Researcher: How does a small protein hold on to a long helical surface that is mostly greasy but dotted with charge? That is the problem posed by this site on EspC, an excreted virulence factor from Nocardia. Valine, leucine, phenylalanine and methionine side chains need covering, while lysines, arginines, threonines and a glutamine sit among them and want partners of their own. These are the two chains.

Target, EspC: MTEKFEIDPAAFRAAAGKTRQVGTRVAGVWSTLESATAGRGAPWGDDKLGKQFADGADGQPGYLASKKNMRDFAVGEGGNGGMSGAFNGLADSQAKVADDIQTKLEEPNRRGFEYR
Starting binder, 66 residues: MASEFIKKFKQLKKDFNETQDELEDEYKGKSSKNNPEIKKAIKNVKKKGNKLFDKFIKMLEKFEEE

Predicted starting complex, target first:
């Protein structure tokens, strides 16, 4: 009789795949937003007032600075190292749990992953 | 208009949580043993993922609504 873990490694691998897709979808939705705002040009205009709105003034972040901060958070370098990338890391942690569960169910070839 | 992107990110958050909740339910429904490593892994992913979504959605709401 095989002692089964309370949850199959397949469940964690499926969750990892979906978690990774979340990261990809975050990047995709952000890219669509970025394109939509760029495709409208500068809705504030390219006059002096529109530029100050876009660039900010007196320690207040402008539209472009705020957009850059969101981009950095969503897909780039930032406090959380990019949200999309963070979900890849979460997916990897779930895949690692799946690997650990799998290892307990079968031979530990995985530990010596230098297959040759 | 611009709120459609906020809705898309909220839907992604919802999908993410449904995935994690299903995983958690499978753990609870199939497990008669306490496995703190698996329990911790499930909770950690939920916590970190929701923290990321909540921060980003707040940034979007602030950016879209003044």
């Amino acid at each position: 009789m095989t002692e089964k873990f309370e949850i199959d490694p397949a469940a964690f691998r499926a969750a990892a795949g979906k978690t990774r897709q979340v990261g990809t979808r975050v990047a995709g939705v952000w890219s669509t937003l970025e394109s939509a705002t760029a495709g409208r040009g500068a809705p504030w205009g390219d006059d002096k007032l529109g530029k100050q709105f876009a660039d900010g003034a007196d320690g207040q972040p402008g539209y472009l600075a705020s957009k850059k901060n969101m981009r950095d958070f969503a897909v780039g370098e930032g406090g959380n190292g990019g949200m999309s990338g963070a979900f890849n890391g979460l997916a990897d942690s779930q895949a690692k749990v799946a690997d650990d569960i799998q290892t307990k169910l079968e031979e530990p070839n995985r530990r010596g992953f230098e297959y040759r | 208009m611009a709120s459609e992107f906020i809705k898309k990110f909220k839907q992604l958050k919802k999908d993410f949580n449904e995935t994690q909740d299903e995983l958690e339910d499978e753990y609870k429904g199939k497990s008669s043993k306490n496995n703190p490593e698996i329990k911790k892994a499930i909770k950690n992913v939920k916590k970190k993922g929701n923290k990321l979504f909540d921060k980003f959605i707040k940034m979007l709401e602030k950016f879209e609504e003044e």

Modeller: The binder is two helices joined by a loop. In the starting model, helix 1 lays F5, F9, L12, F16 and L23 against the target, and its D15 forms a salt bridge with the target's R25. Helix 2 adds I38, I42, V45, L52, F53, F56, M59, L60 and F63. The complexes are predicted structures, and every verdict on binding is computed from how well a prediction model scores the interface; nothing here is measured.

Researcher: Start on helix 1. Does the F9→M mutant show enhanced affinity over the parent?

Modeller: No, its predicted affinity is comparable, so the parent stays. F9 lies on the target's V26 and V29. M9 keeps V29 and reaches M83 instead of V26. One large apolar side chain replaces another, which probably explains the small effect.

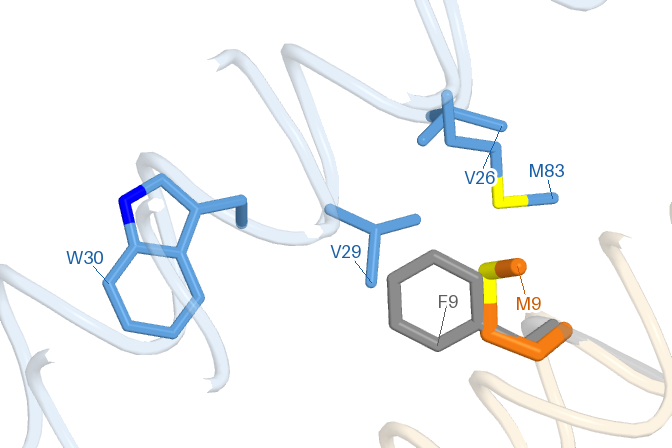
F9→M in close-up, with the old side chain gray, the new one orange and the target's V26, V29, W30 and M83 blue. Throughout, dashed lines are the polar contacts of just the one model drawn; some don't hold up in repeat predictions, and the text doesn't count them.

Researcher: Further along that helix, does Q20→Y leave the binding affinity intact?

Modeller: No, predicted affinity drops, and by a large margin; the parent is unchanged. Q20 hydrogen-bonds to the target's T19 and Q94. Y20 keeps both bonds, adds one to the backbone of the target's A15, and packs on A15 and Q94. Meanwhile the binder's T19 loses A15 and its V45 loses L90. The new contacts alone would not foretell such a fall; the extra bulk of tyrosine may disturb its neighbours.

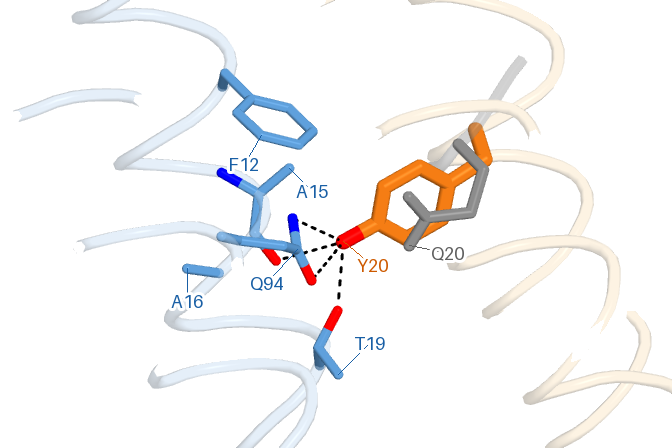
Q20→Y in close-up, with the target's F12, A15, A16, T19 and Q94.

Researcher: On helix 2, is the F56→M mutant expected to keep, gain or lose binding?

Modeller: It is likely to keep it, with no change of parent. F56 packs against the target's W30, M70, F73, A74 and M83. M56 gives up only W30. Methionine is also large and apolar, so it plausibly fills much the same role.

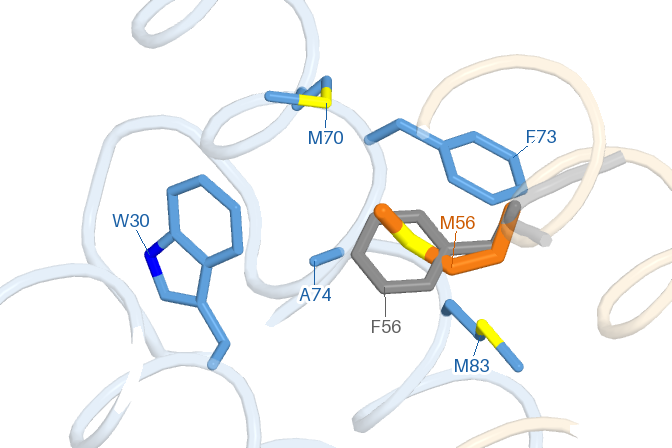
F56→M in close-up, with the target's W30, M70, F73, A74 and M83.

Researcher: Now the C-terminal residue. Does the E66→Q mutant show enhanced affinity over the parent?

Modeller: Yes, enhanced by prediction, and this mutant becomes the parent. E66 has no steady partner on the target. Q66 makes light contact with the target's F53, P61, G62, Y63 and S66, and the binder's E26 now rests on A11. The swap removes a negative charge at nearly constant size, so a neutral end may simply suit this area better.

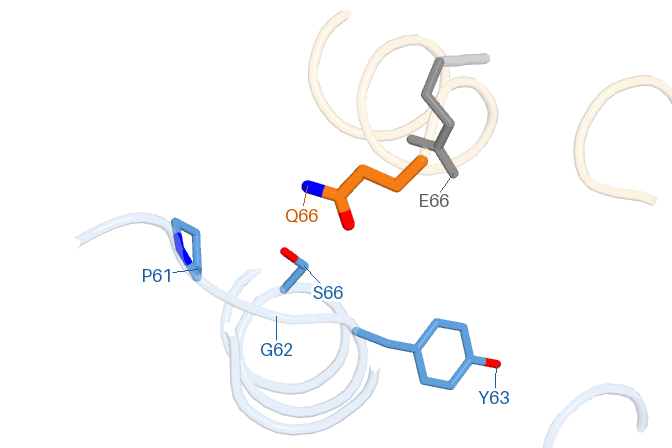
E66→Q in close-up, the old binder laid onto the new pose, with the target's P61, G62, Y63 and S66.

Researcher: With Q66 in place, does T19→I on helix 1 leave affinity intact?

Modeller: Yes, predicted affinity is intact, and the parent stays. T19 and I19 both pack on the target's A15 and K18, though the binder's L52 loses F87. The added apolar bulk finds no new partner, which may be why it brings no gain.

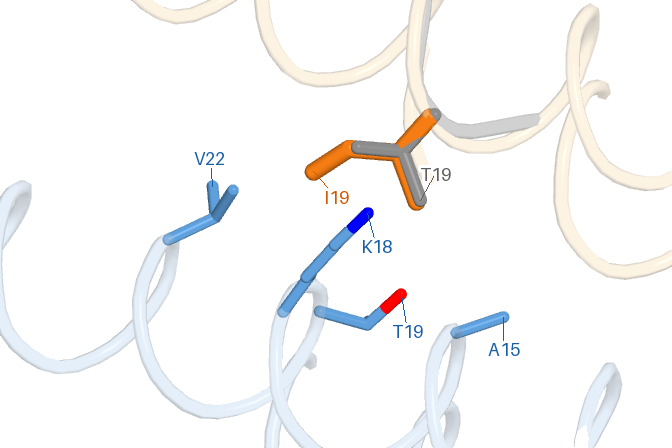
T19→I in close-up, with the target's A15, K18, T19 and V22.

Researcher: Near the end of helix 1, is K30→M expected to keep, gain or lose binding?

Modeller: It is likely to keep it, so K30 remains in the parent. K30 only grazes the target's E6, whereas M30 packs on E6, I7 and D8. The binder's S31 and S32 also pick up F5 and I7. Perhaps the apolar contact gained is offset by losing a positive charge beside acidic residues.

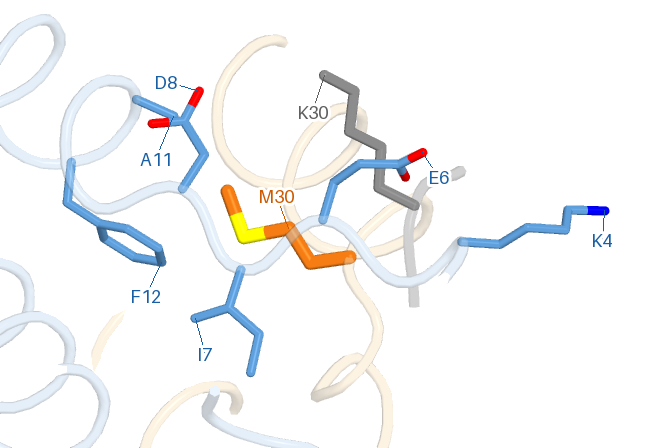
K30→M in close-up, with the target's K4, E6, I7, D8, A11 and F12.

Researcher: At the other end of the chain, does the M1→S mutant show enhanced affinity over the parent?

Modeller: Yes, enhanced by prediction, and S1 joins Q66 in the parent. The contacts do not explain it: M1 packs on the target's R40, while S1 has no steady partner. One possibility is that an apolar side chain against a charged arginine was worth little.

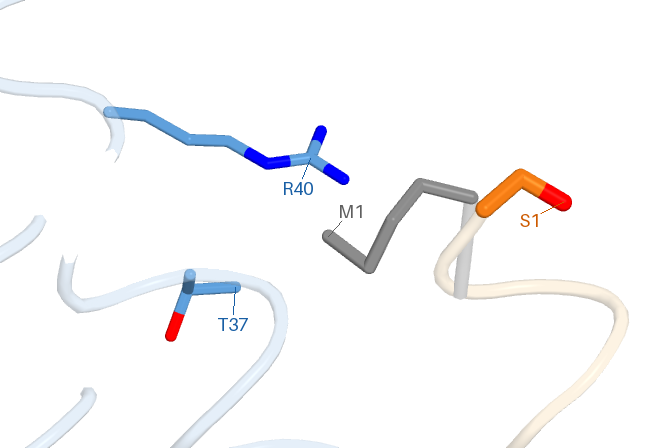
M1→S in close-up, with the target's T37 and R40.

Researcher: Next door, does A2→L leave affinity intact?

Modeller: Yes, the prediction is that affinity is intact, and A2 stays. A2 has no steady contact; L2 reaches the target's L33. That is a sensible apolar pairing, but apparently too small an addition to shift the prediction.

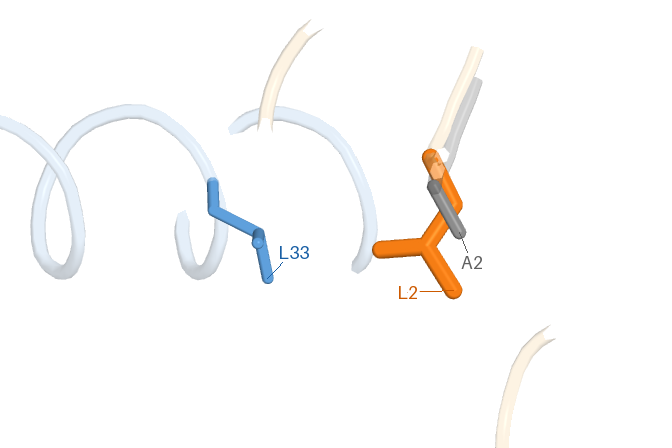
A2→L in close-up, with the target's L33.

Researcher: Near the end of helix 2, is E64→D expected to keep, gain or lose binding?

Modeller: It is likely to keep it, and the parent is unchanged. Neither E64 nor D64 has a steady partner on the target. The charge is the same and the side chain only slightly shorter, so little change is reasonable.

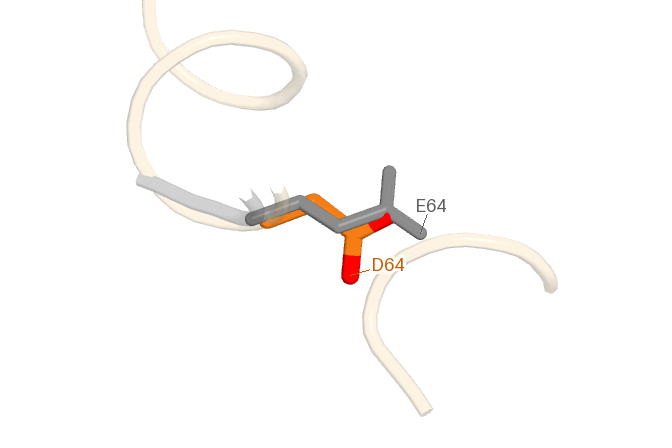
E64→D in close-up; no target residue is close enough to be drawn.

Researcher: In the loop between the helices, does the S32→Y mutant show enhanced affinity over the parent?

Modeller: No, it is predicted to be comparable, and S32 stays. Serine and tyrosine alike lack a steady contact here. A large aromatic ring probably adds little where it has nothing to pack against.

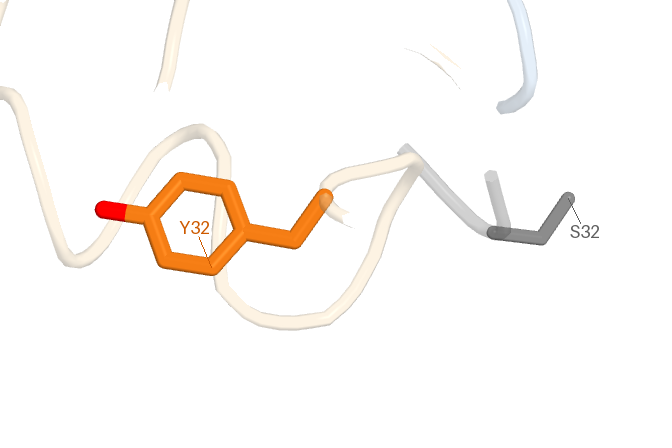
S32→Y in close-up, the old binder laid onto the new pose; no target residue is close enough to be drawn.

Researcher: Position 66 again, this time in reverse and with S1 present. Does Q66→E leave affinity intact?

Modeller: No, predicted affinity drops, so Q66 is kept. Q66 lightly touches the target's F53, P61 and S66; E66 retains only a light touch on S66. With S1 present or absent, glutamine is preferred to glutamate, which again suggests that the negative charge is unwelcome.

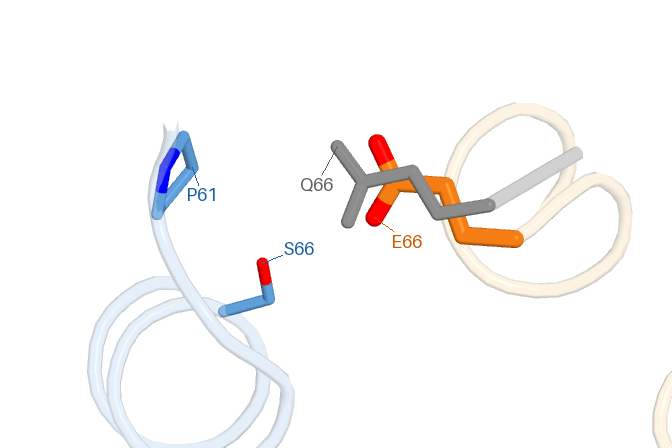
Q66→E in close-up, with the target's P61 and S66.

Researcher: And T19→I once more, now that the parent carries S1: is it expected to keep, gain or lose binding?

Modeller: It is likely to keep it, as before, and T19 stays. Both side chains pack on the target's A15 and K18, and the binder's L52 again loses F87. The position seems to accept either a small polar or a branched apolar residue.

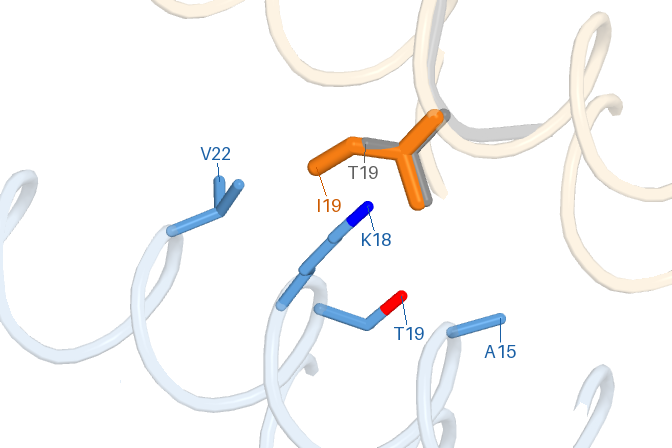
T19→I in close-up on the later parent, with the target's A15, K18, T19 and V22.

Researcher: Does the E26→H mutant, also on helix 1, show enhanced affinity over the parent?

Modeller: No, its predicted affinity is comparable, and E26 stays. Both E26 and H26 pack on the target's A11. Nearby, the binder's Y27 gains a hydrogen bond to the backbone of D8 and contact with F12, yet the prediction does not improve. The contacts leave that unexplained.

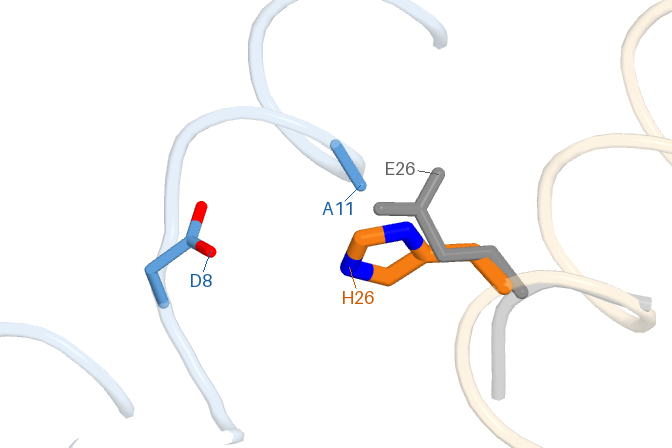
E26→H in close-up, with the target's D8 and A11.

Researcher: In the middle of helix 2, does F53→G leave affinity intact?

Modeller: No, predicted affinity drops, and F53 stays. The phenylalanine packs on the target's V22, V26, M83 and F87; G53 merely brushes M83, and the binder's L52 loses F87. Glycine has no side chain to cover those apolar residues, the likely reason for the loss.

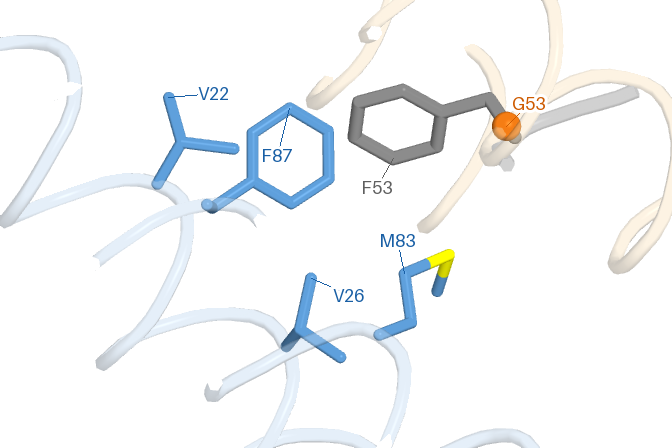
F53→G in close-up, with the target's V22, V26, M83 and F87.

Researcher: Also on helix 2, is K48→F expected to keep, gain or lose binding?

Modeller: It is likely to keep it, leaving the parent as it is. K48 and F48 both pack on the target's L90. The aromatic ring suits a leucine, but it reaches no additional partner, so the exchange may be neutral for that reason.

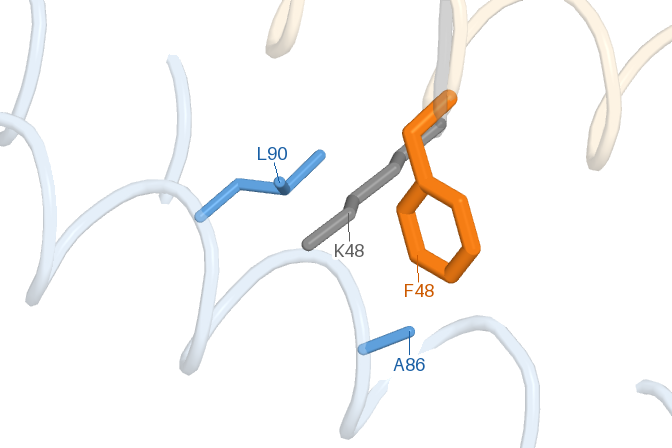
K48→F in close-up, with the target's A86 and L90.

Researcher: Back on helix 1, does the F16→R mutant show enhanced affinity over the parent?

Modeller: No, it is much diminished by prediction, and F16 stays. Both side chains pack on the target's V22 and F87, but around R16 the binder's L12 loses V26, D15 loses its salt bridge with R25, and Q20 loses its hydrogen bond to T19. New contacts from F5 to V29 and L52 to A86 do not compensate. A positive charge is probably a poor match for that apolar pair.

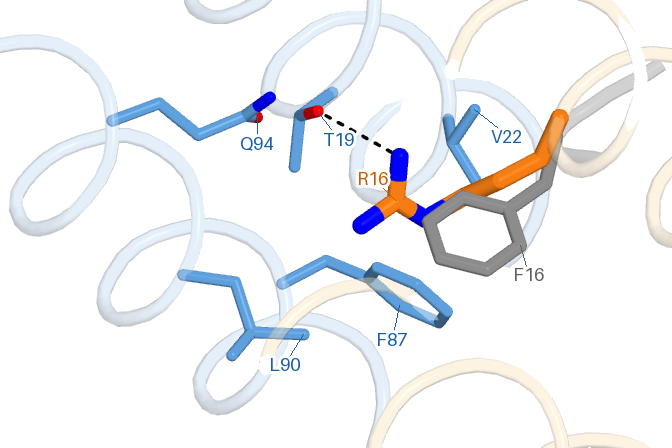
F16→R in close-up, with the target's T19, V22, F87, L90 and Q94.

Researcher: On helix 2, does A41→V leave affinity intact?

Modeller: Yes, affinity is predicted to be intact, and A41 stays. A41 grazes the target's V97, while V41 packs on S93, Q94 and V97, and the binder's I38 also gains V97. The added apolar surface is modest, perhaps too modest to register.

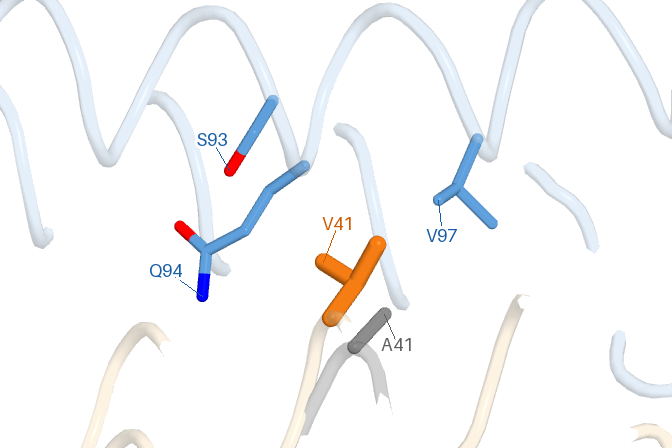
A41→V in close-up, with the target's S93, Q94 and V97.

Researcher: Further down helix 2, is M59→F expected to keep, gain or lose binding?

Modeller: It is likely to lose binding, and heavily, so M59 stays. M59 packs on the target's N69, M70 and F73; F59 keeps only M70. The pose shifts, the binder's K55 loses F73, and F56 loses W30 and A74. The bulkier aromatic ring may not fit where methionine does.

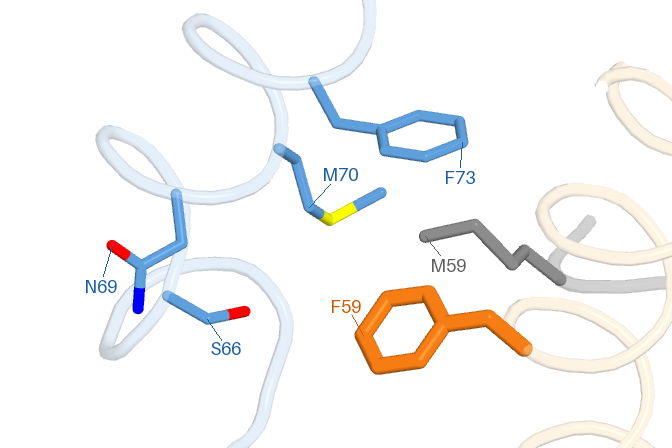
M59→F in close-up, with the target's S66, N69, M70 and F73.

Researcher: Which design stands at the end, and how does it compare with the start?

Modeller: The best is the parent carrying M1→S and E66→Q, predicted to bind far better than the starting design, with a confidently modelled interface.

Final binder: SASEFIKKFKQLKKDFNETQDELEDEYKGKSSKNNPEIKKAIKNVKKKGNKLFDKFIKMLEKFEEQ

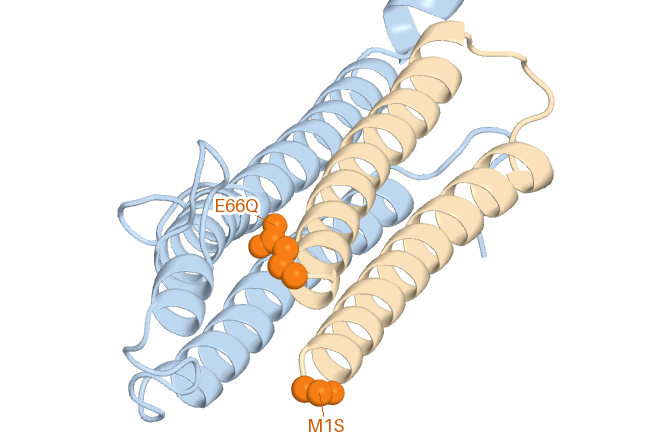
The whole final complex, target pale blue and binder pale orange, with the side chains that differ from the start as orange spheres.

Researcher: So what does this target want from a binder?

Modeller: The predictions favor large apolar side chains along both helices. F53 should stay substantial, since glycine loses the cover over V22, V26, M83 and F87. Position 16 favors phenylalanine over arginine. Positions 9 and 56 accept methionine as well as phenylalanine, but position 59 favors methionine and not phenylalanine, so apolar residues are not freely interchangeable. L12, L23, I42 and F63 also pack on the target, though no swap tests them.

For the polar spots, glutamine at 20 is favored over tyrosine, even though tyrosine keeps its hydrogen bonds. D15 and E22 pair with the target's R25 and K18, which makes acidic residues sensible there, again untested directly. At the chain ends, the predictions favor neutral glutamine over glutamate at 66 and serine over methionine at 1, the latter without a clear contact-based reason.

What to avoid is charge against the apolar patch, missing bulk at its centre, and oversized rings in fitted places. Extra contacts are no guarantee either: the swaps at 2, 30 and 41 all add some without a predicted gain.